Shaping a nanobody against the antirestriction protein ArdR

The binder covers a surface of ArdR, an antirestriction protein from Marinobacter, made of strands, parts of helices and neighbouring loops. This patch offers tryptophans and other nonpolar side chains, exposed backbone and a few charges. The binder is a nanobody of 121 residues, with binding loops called CDR1, CDR2 and CDR3.

Target sequence, possibly one domain of the protein: MNDHTNCIRLAQAWRDDRPQLAGTGFVVVCNDQSCGWINMIRNPECWAPGCIAVGTNGDLWQAMGGNDYDGAARWERITHTTENDQ

Starting nanobody: QVQLVESGGGLVQAGGSLRLSCAASGYISGSRMMGWFRQAPGKEREGVAAMNIYTGSTLYADSVKGRFTISRDKGKNTVYLQMDSLKPEDTATYYCAAGGPGLDALEWMQWGQGTQVTVSS

Folding the sequences together gives this model.
Amino acid sequence: MNDHTNCIRLAQAWRDDRPQLAGTGFVVVCNDQSCGWINMIRNPECWAPGCIAVGTNGDLWQAMGGNDYDGAARWERITHTTENDQ
Amino acid sequence: QVQLVESGGGLVQAGGSLRLSCAASGYISGSRMMGWFRQAPGKEREGVAAMNIYTGSTLYADSVKGRFTISRDKGKNTVYLQMDSLKPEDTATYYCAAGGPGLDALEWMQWGQGTQVTVSS
Repeated sequence: MNDHTNCIRLAQAWRDDRPQLAGTGFVVVCNDQSCGWINMIRNPECWAPGCIAVGTNGDLWQAMGGNDYDGAARWERITHTTENDQ
Repeated sequence: QVQLVESGGGLVQAGGSLRLSCAASGYISGSRMMGWFRQAPGKEREGVAAMNIYTGSTLYADSVKGRFTISRDKGKNTVYLQMDSLKPEDTATYYCAAGGPGLDALEWMQWGQGTQVTVSS
């Protein structure tokens, strides 16, 4: 059911306009808008909590913790197999 | 959405100083980073300095450490680059940018038009 389908769609649209970045890195989506790109998961404090880093092949991370003023405290991988699988 | 306007470029003799300004207008959703990049003719655009405009944390290229200082007006989306002890090798078009976390130009989404800095020997 609900998932991050919209973030994945937005990230793909962003990559479609930037072929030199196809297949690498993570598009960062915040508040249903593509907001940046990072070559690897790092520096969570540069992003507001709640932003989603959308990699390739369904690799998703969320900026967690912290606050809107200081930025996020960490990136956490989002596991999207099934609700009760690993 | 965000518009970035640089100012302060010019011609200066080696050993001199310049101060660049960049004002951001509009909304920078989710990202807390502004930075300065430069590009000399025939070269790739390279990162110079970046700052988290909320926390004040900074990041510098090794080639400018100790000579350049990025700063901000607290409460505004304005950053500055103070460039001291300028060398002819610093000659480039300098761009303000928003959106990325580091010094790789590919990580940055929004760019200004650029301002020319020329350092004569």

Residues are numbered sequentially along each chain, not by an antibody scheme. All structures and binding outcomes here are computed predictions, and none comes from an assay.

At the start, binder residues Gly30 to Met33 in CDR1 lie along the target's Cys46, Trp47 and Ala48. In CDR3, Pro101 meets target Ile38, Asn43 and Cys46, Leu106 meets target Leu21, Glu107 pairs with target Arg42, and Met109 covers target Trp14, Cys35 and Gly36. Each trial alters the running best, initially this nanobody.

Does alanine in place of Gly99 in CDR3 tend to improve or spoil binding?

Prediction: It tends to spoil it. Glycine only grazes target Cys35 and Trp47, yet with an added methyl group the nanobody cannot be placed reliably. The position may lack room, or need a backbone shape that favors glycine.

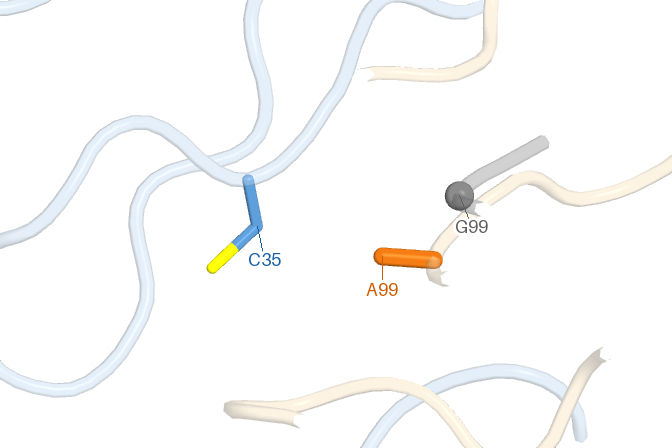
Alanine in place of Gly99, with the old residue gray, the new one orange and target Cys35 blue. Here and below, any dashes link polar atoms that lie close in one sampled model; the description keeps to bonds found in a majority of the models.

Does the variant with proline in place of Arg32 in CDR1 gain or lose affinity?

Prediction: It loses a great deal. Arginine lies against target Cys46, Trp47, Ala48 and Gly71, hydrogen-bonds to the backbone of target Asp68, and pairs backbone to backbone with Cys46. Proline has neither its reach nor a backbone NH, which may explain why no dependable complex emerges.

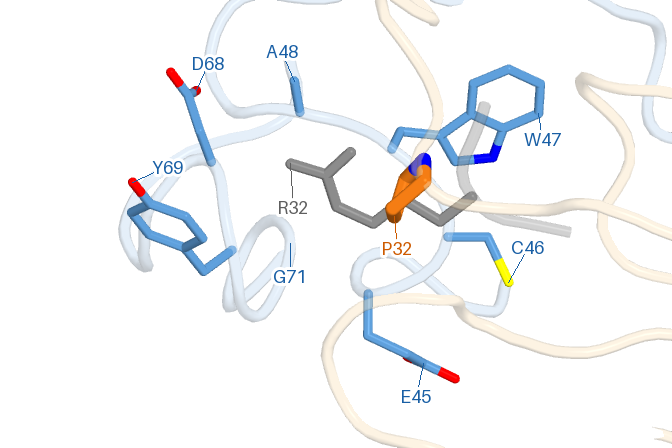
Proline in place of Arg32, with target Cys46, Trp47, Ala48 and Asp68.

Is asparagine in place of Arg32 likely to make the binder stickier?

Prediction: No, likely less sticky. The binding arrangement is again uncertain. Asparagine keeps the backbone NH, so the loss suggests that arginine's length or positive charge matters beside the target's acidic loop around Asp68.

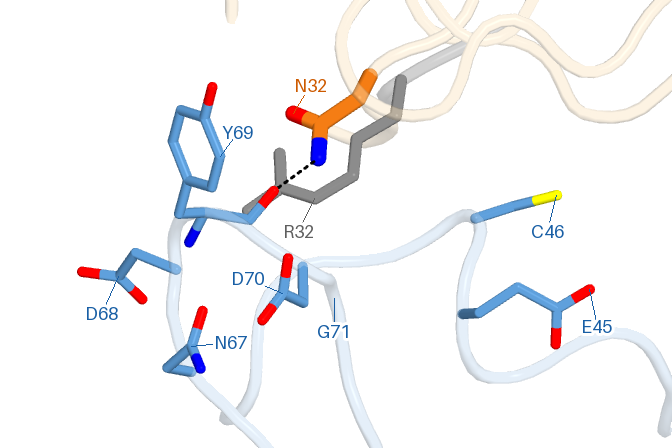
Asparagine in place of Arg32, with target Glu45, Cys46 and Asn67 to Gly71.

Up, down or flat: how does glutamine in place of Gly30 in CDR1 affect binding?

Prediction: Down. Glycine shares a backbone hydrogen bond with target Ala48, whereas the variant has no trustworthy placement. A side chain may obstruct this close approach.

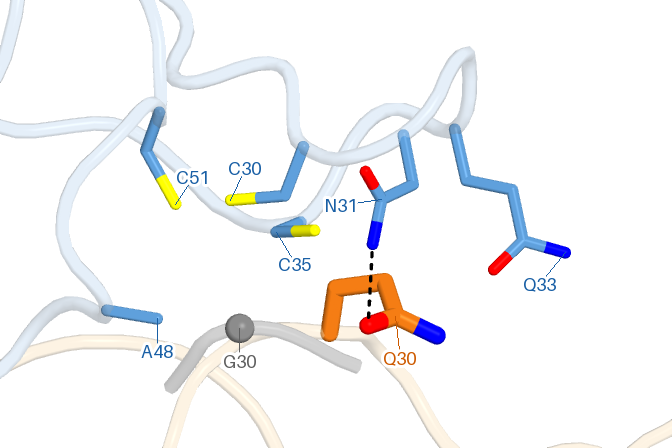
Glutamine in place of Gly30, with target Cys30, Asn31, Ala48 and Cys51.

With asparagine in place of Ser29 in CDR1 and serine in place of Tyr54 in CDR2, is the nanobody a poorer binder?

Prediction: No, it is a better binder, and becomes the running best. Ser29 only skims the target, while Asn29 rests against target Cys30 and Cys35 and hydrogen-bonds to target Asn31, Gln33 and the Cys30 backbone, as suits an amide that both donates and accepts. Tyr54 brushes target Tyr69, while Ser54 bonds to that residue's backbone and touches target Asp70. Both substitutions carry forward, and neither can be credited alone.

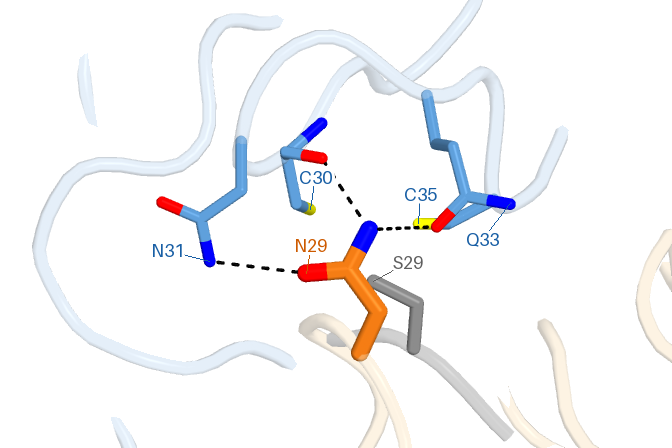
Asparagine in place of Ser29, with target Cys30, Asn31, Gln33 and Cys35.

Does methionine in place of Gly99 tend to improve or spoil binding?

Prediction: It tends to spoil it badly. Glycine's faint contact with target Cys35 and Trp47 gives way to an unreliable complex. Methionine suits such nonpolar neighbours chemically, but there is probably no space for it.

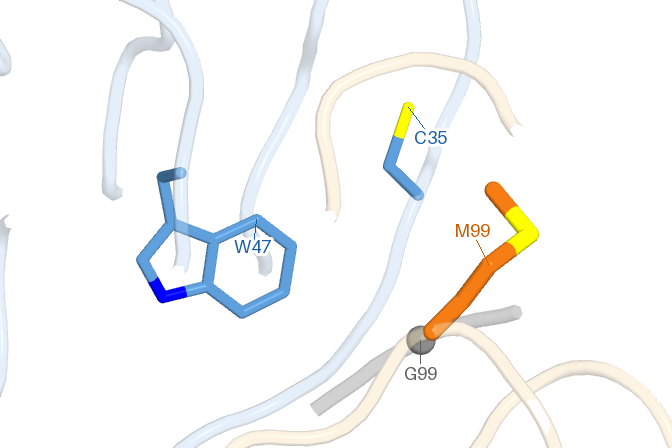
Methionine in place of Gly99, with target Cys35 and Trp47.

Does the nanobody gain or lose affinity with asparagine in place of Ser54?

Prediction: It loses affinity. Asparagine keeps the hydrogen bond to the backbone of target Tyr69 but leans on that residue instead of Asp70, and binder Arg32 loses contact with target Trp47. The larger side chain may unsettle the arginine.

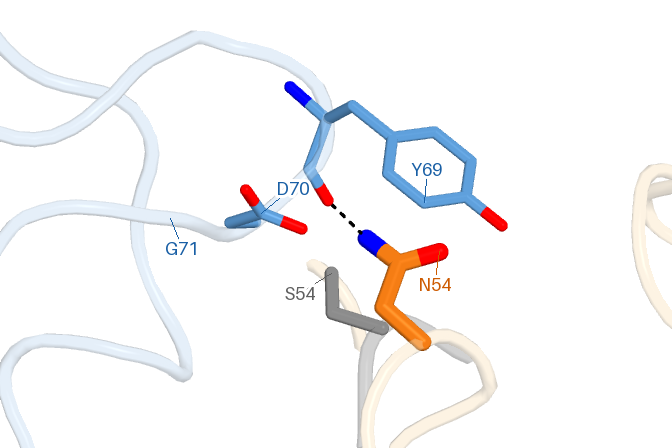
Asparagine in place of Ser54, with target Tyr69, Asp70 and Gly71.

Is leucine in place of Gly99 likely to make the binder stickier?

Prediction: No, likely far less sticky. Where glycine sits lightly beside target Cys35 and Trp47, leucine leaves no credible fit. Alanine hurts here and both larger residues hurt more, which points to crowding.

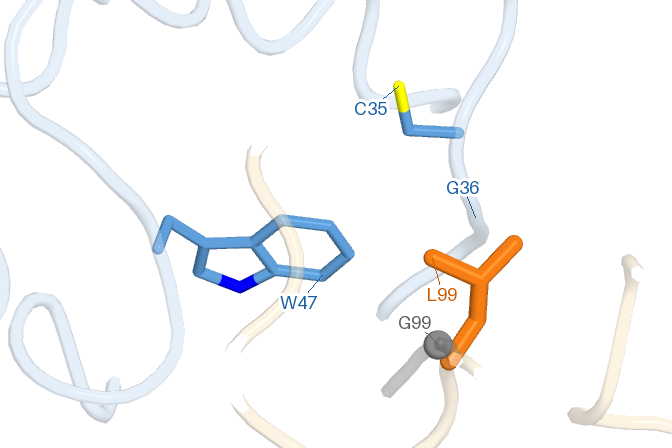
Leucine in place of Gly99, with target Cys35, Gly36 and Trp47.

Does binding go up, go down or stay flat with phenylalanine in place of Asn29?

Prediction: Down. The hydrogen bonds to target Cys30, Asn31 and Gln33 disappear, and the ring only brushes Cys30 and Asn31. This spot seems to reward polar partners over nonpolar bulk.

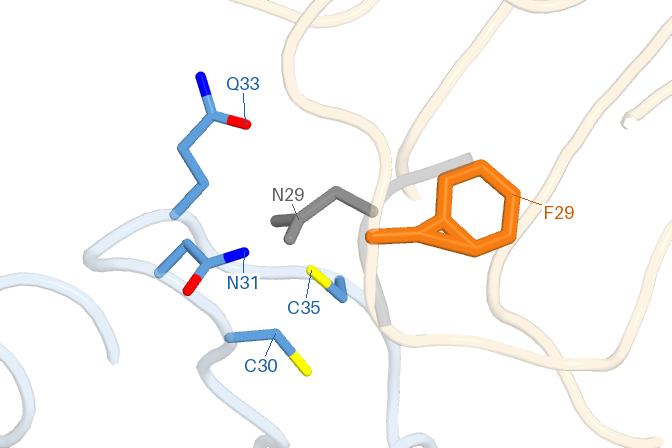
Phenylalanine in place of Asn29, with target Cys30, Asn31, Gln33 and Cys35.

Is the variant with aspartate in place of Asn52 in CDR2 a poorer binder than the running best?

Prediction: Yes, a poorer binder. Asparagine lightly touches target Glu45 and Cys46, and aspartate retains only the faint Glu45 contact. Repulsion between the negative charges is a plausible cause.

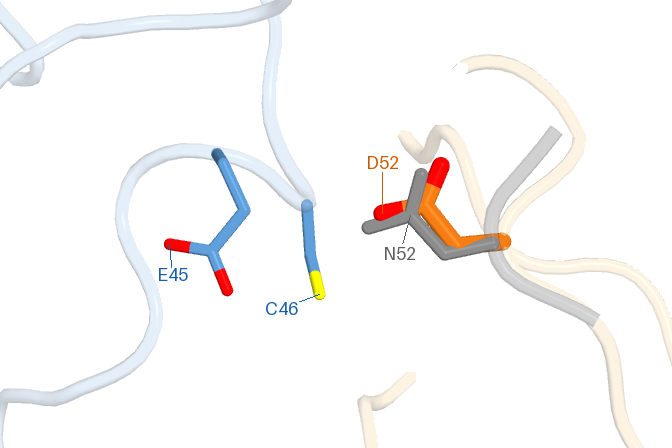
Aspartate in place of Asn52, with target Glu45 and Cys46.

Does aspartate in place of Glu107 in CDR3 tend to improve or spoil binding?

Prediction: It tends to spoil it severely. Glutamate shares a backbone hydrogen bond with target Trp37 in the running best, and the variant cannot be positioned with confidence. Aspartate has the same charge but is one carbon shorter, perhaps too short to keep that bond while reaching target Arg42, glutamate's salt-bridge partner in the starting design.

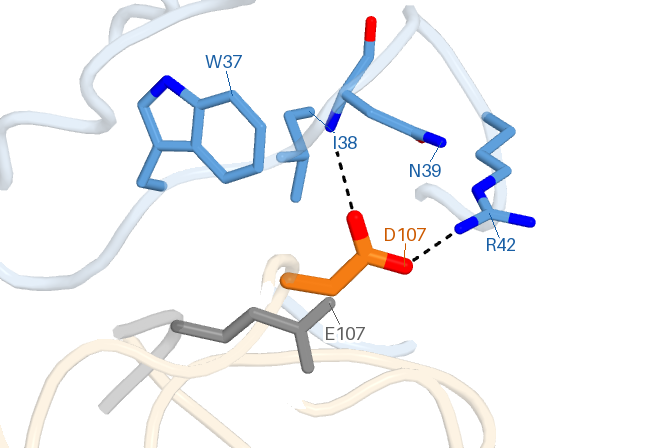
Aspartate in place of Glu107, with target Trp37, Ile38, Asn39 and Arg42.

Is affinity gained or lost with isoleucine in place of Met33 in CDR1?

Prediction: It is lost. Both residues rest against target Cys46, but binder Leu106 shifts from target Leu21 to Gln20. A branched side chain replacing a flexible one may alter how the loops sit.

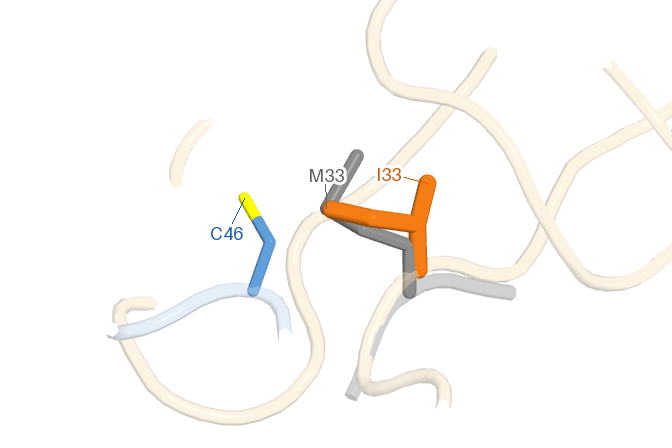
Isoleucine in place of Met33, with target Cys46.

Is threonine in place of Gly30 likely to make the binder stickier?

Prediction: No, likely less sticky. Threonine trades the backbone bond to target Ala48 for contact with target Cys30, while binder Asn29 loses its hold on target Cys30 and Asn31. A new backbone bond between binder Gly99 and target Trp37 apparently fails to compensate.

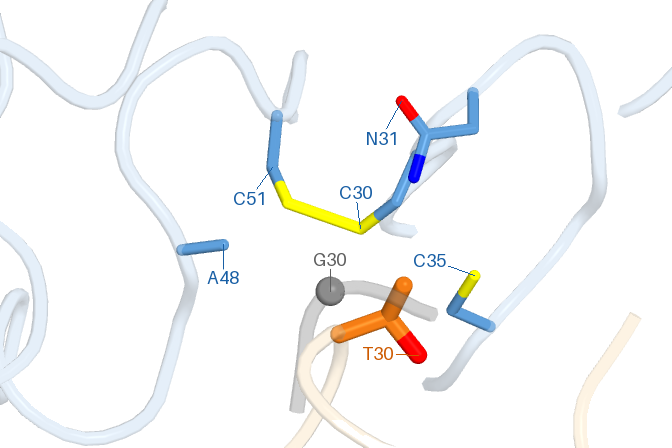
Threonine in place of Gly30, with target Cys30, Asn31 and Ala48.

Up, down or flat: how do histidine in place of Tyr27 in CDR1 and alanine in place of Gly100 in CDR3 together affect binding?

Prediction: Roughly flat. Tyrosine grazes target Ala48 and Asp68, while histidine makes no lasting contact. Alanine meets target Trp47 more fully than glycine does, but binder Leu106 loses contact with target Leu21. The substitutions may be neutral or may cancel, and neither is kept.

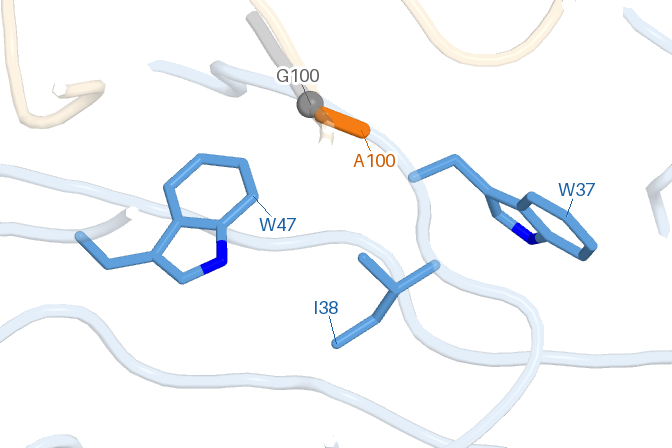
Alanine in place of Gly100, with target Trp37, Ile38 and Trp47.

Does serine in place of Gly30 make a poorer binder?

Prediction: Yes, a poorer binder. Serine keeps the backbone bond to target Ala48 and touches target Cys30, yet binder Asn29 again loses its bonds to target Cys30 and Asn31. Even a small side chain here seems to displace its neighbour.

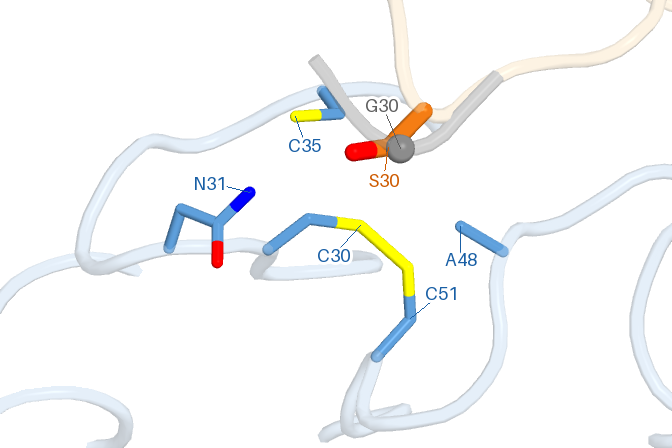
Serine in place of Gly30, with target Cys30, Asn31 and Ala48.

Does phenylalanine in place of Met109 in CDR3 tend to improve or spoil binding?

Prediction: It tends to improve it, and the substitution joins the running best. Both side chains cover target Trp14 and the strand from Ser34 to Trp37, so the contacts alone do not explain the gain. A broad, rigid ring may fill this largely nonpolar patch more snugly.

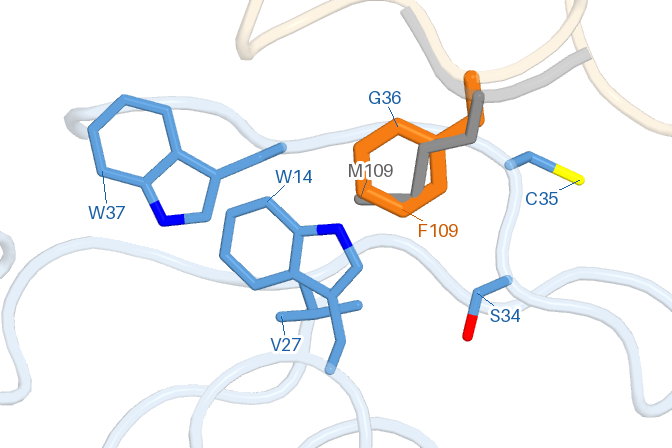
Phenylalanine in place of Met109, with target Trp14, Val27 and Ser34 to Trp37.

Does the variant with glycine in place of Ser54 gain or lose affinity?

Prediction: It gains affinity and becomes the running best. Glycine gives up serine's hydrogen bond and only skims target Tyr69 and Asp70. However, binder Arg32 now lies against that tyrosine and bonds to its backbone. Removing the side chain may let the arginine settle against the loop.

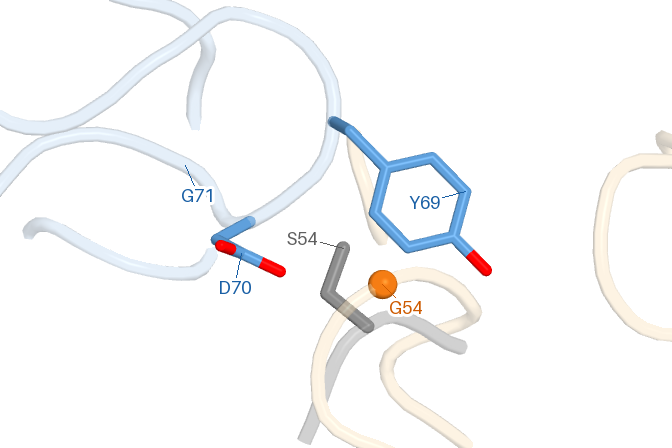
Glycine in place of Ser54, with target Tyr69, Asp70 and Gly71.

Is leucine in place of Met33 likely to make the binder stickier?

Prediction: No, likely much less sticky. Contact with target Cys46 persists, and binder Thr55 picks up target Asp70. But binder Glu107 loses its backbone bond to target Trp37, and binder Phe109 loses target Val27 and Ser34, both of which it touches in the running best. As with isoleucine, the disturbance reaches CDR3, suggesting that methionine helps support that loop.

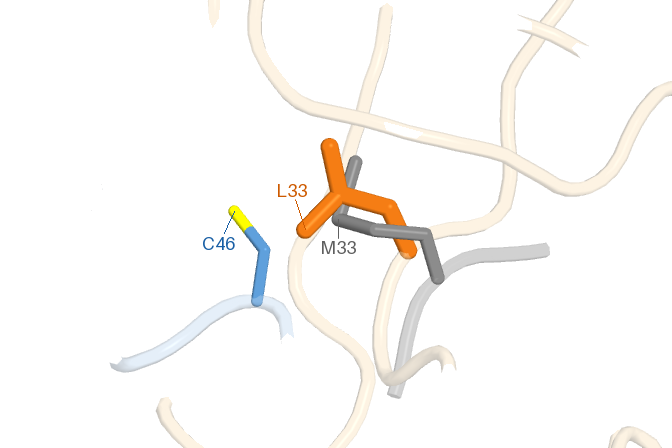
Leucine in place of Met33, with target Cys46.

Up, down or flat: how does glutamate in place of Arg32 affect binding?

Prediction: Sharply down. Arginine links target Cys46 and Trp47 with the backbone of target Asp68 and Tyr69, whereas glutamate yields no convincing complex. Its negative charge is probably unwelcome near the target's Glu45, Asp68 and Asp70.

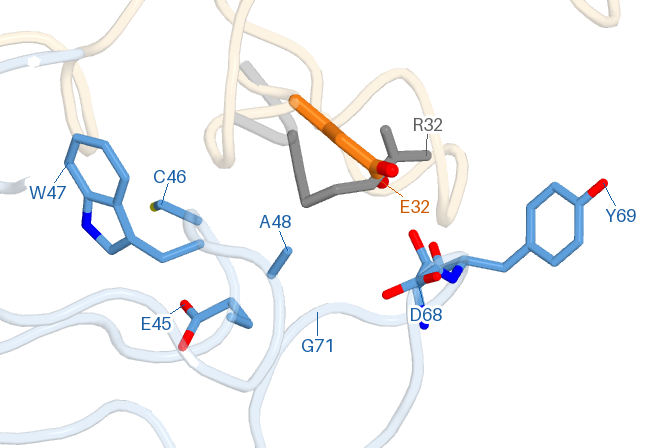
Glutamate in place of Arg32, with target Glu45, Cys46, Trp47, Asp68 and Tyr69.

The best design overall carries asparagine in place of Ser29, glycine in place of Tyr54 and phenylalanine in place of Met109. It is predicted to bind far better than the starting nanobody, and its interface is modelled with confidence.

Final sequence: QVQLVESGGGLVQAGGSLRLSCAASGYINGSRMMGWFRQAPGKEREGVAAMNIGTGSTLYADSVKGRFTISRDKGKNTVYLQMDSLKPEDTATYYCAAGGPGLDALEWFQWGQGTQVTVSS

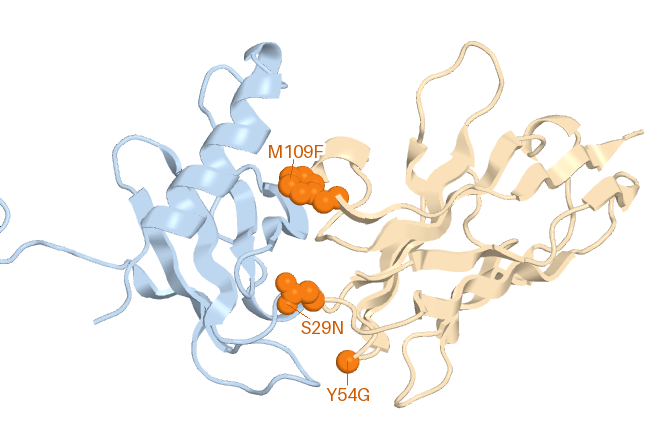
The whole final complex, with the target pale blue, the binder pale orange and the side chains that differ from the start as orange spheres.

The predictions favor a binder that holds ArdR mainly through CDR1 and CDR3, often by bonding to the target's backbone. In CDR1 they favor a hydrogen-bonding asparagine at 29 facing target Cys30, Asn31 and Gln33, a long, positive arginine at 32 spanning target Cys46 and the acidic loop, and an unbranched methionine at 33. In CDR3 they favor glutamate's full reach at 107, beside target Trp37 and Arg42, and an aromatic ring at 109 against target Trp14 and the nearby strand. Binder Ser31, Pro101 and Leu106 also make contact, though no trial tests them.

The predictions also favor leaving room, with glycine at binder positions 30, 54 and 99. They count against side chains at 30 or 99, a bulky nonpolar ring at 29, proline or asparagine at 32, and negative charge at 32 or 52. Even mild-looking substitutions, such as leucine or isoleucine at 33 and aspartate at 107, are expected to weaken binding.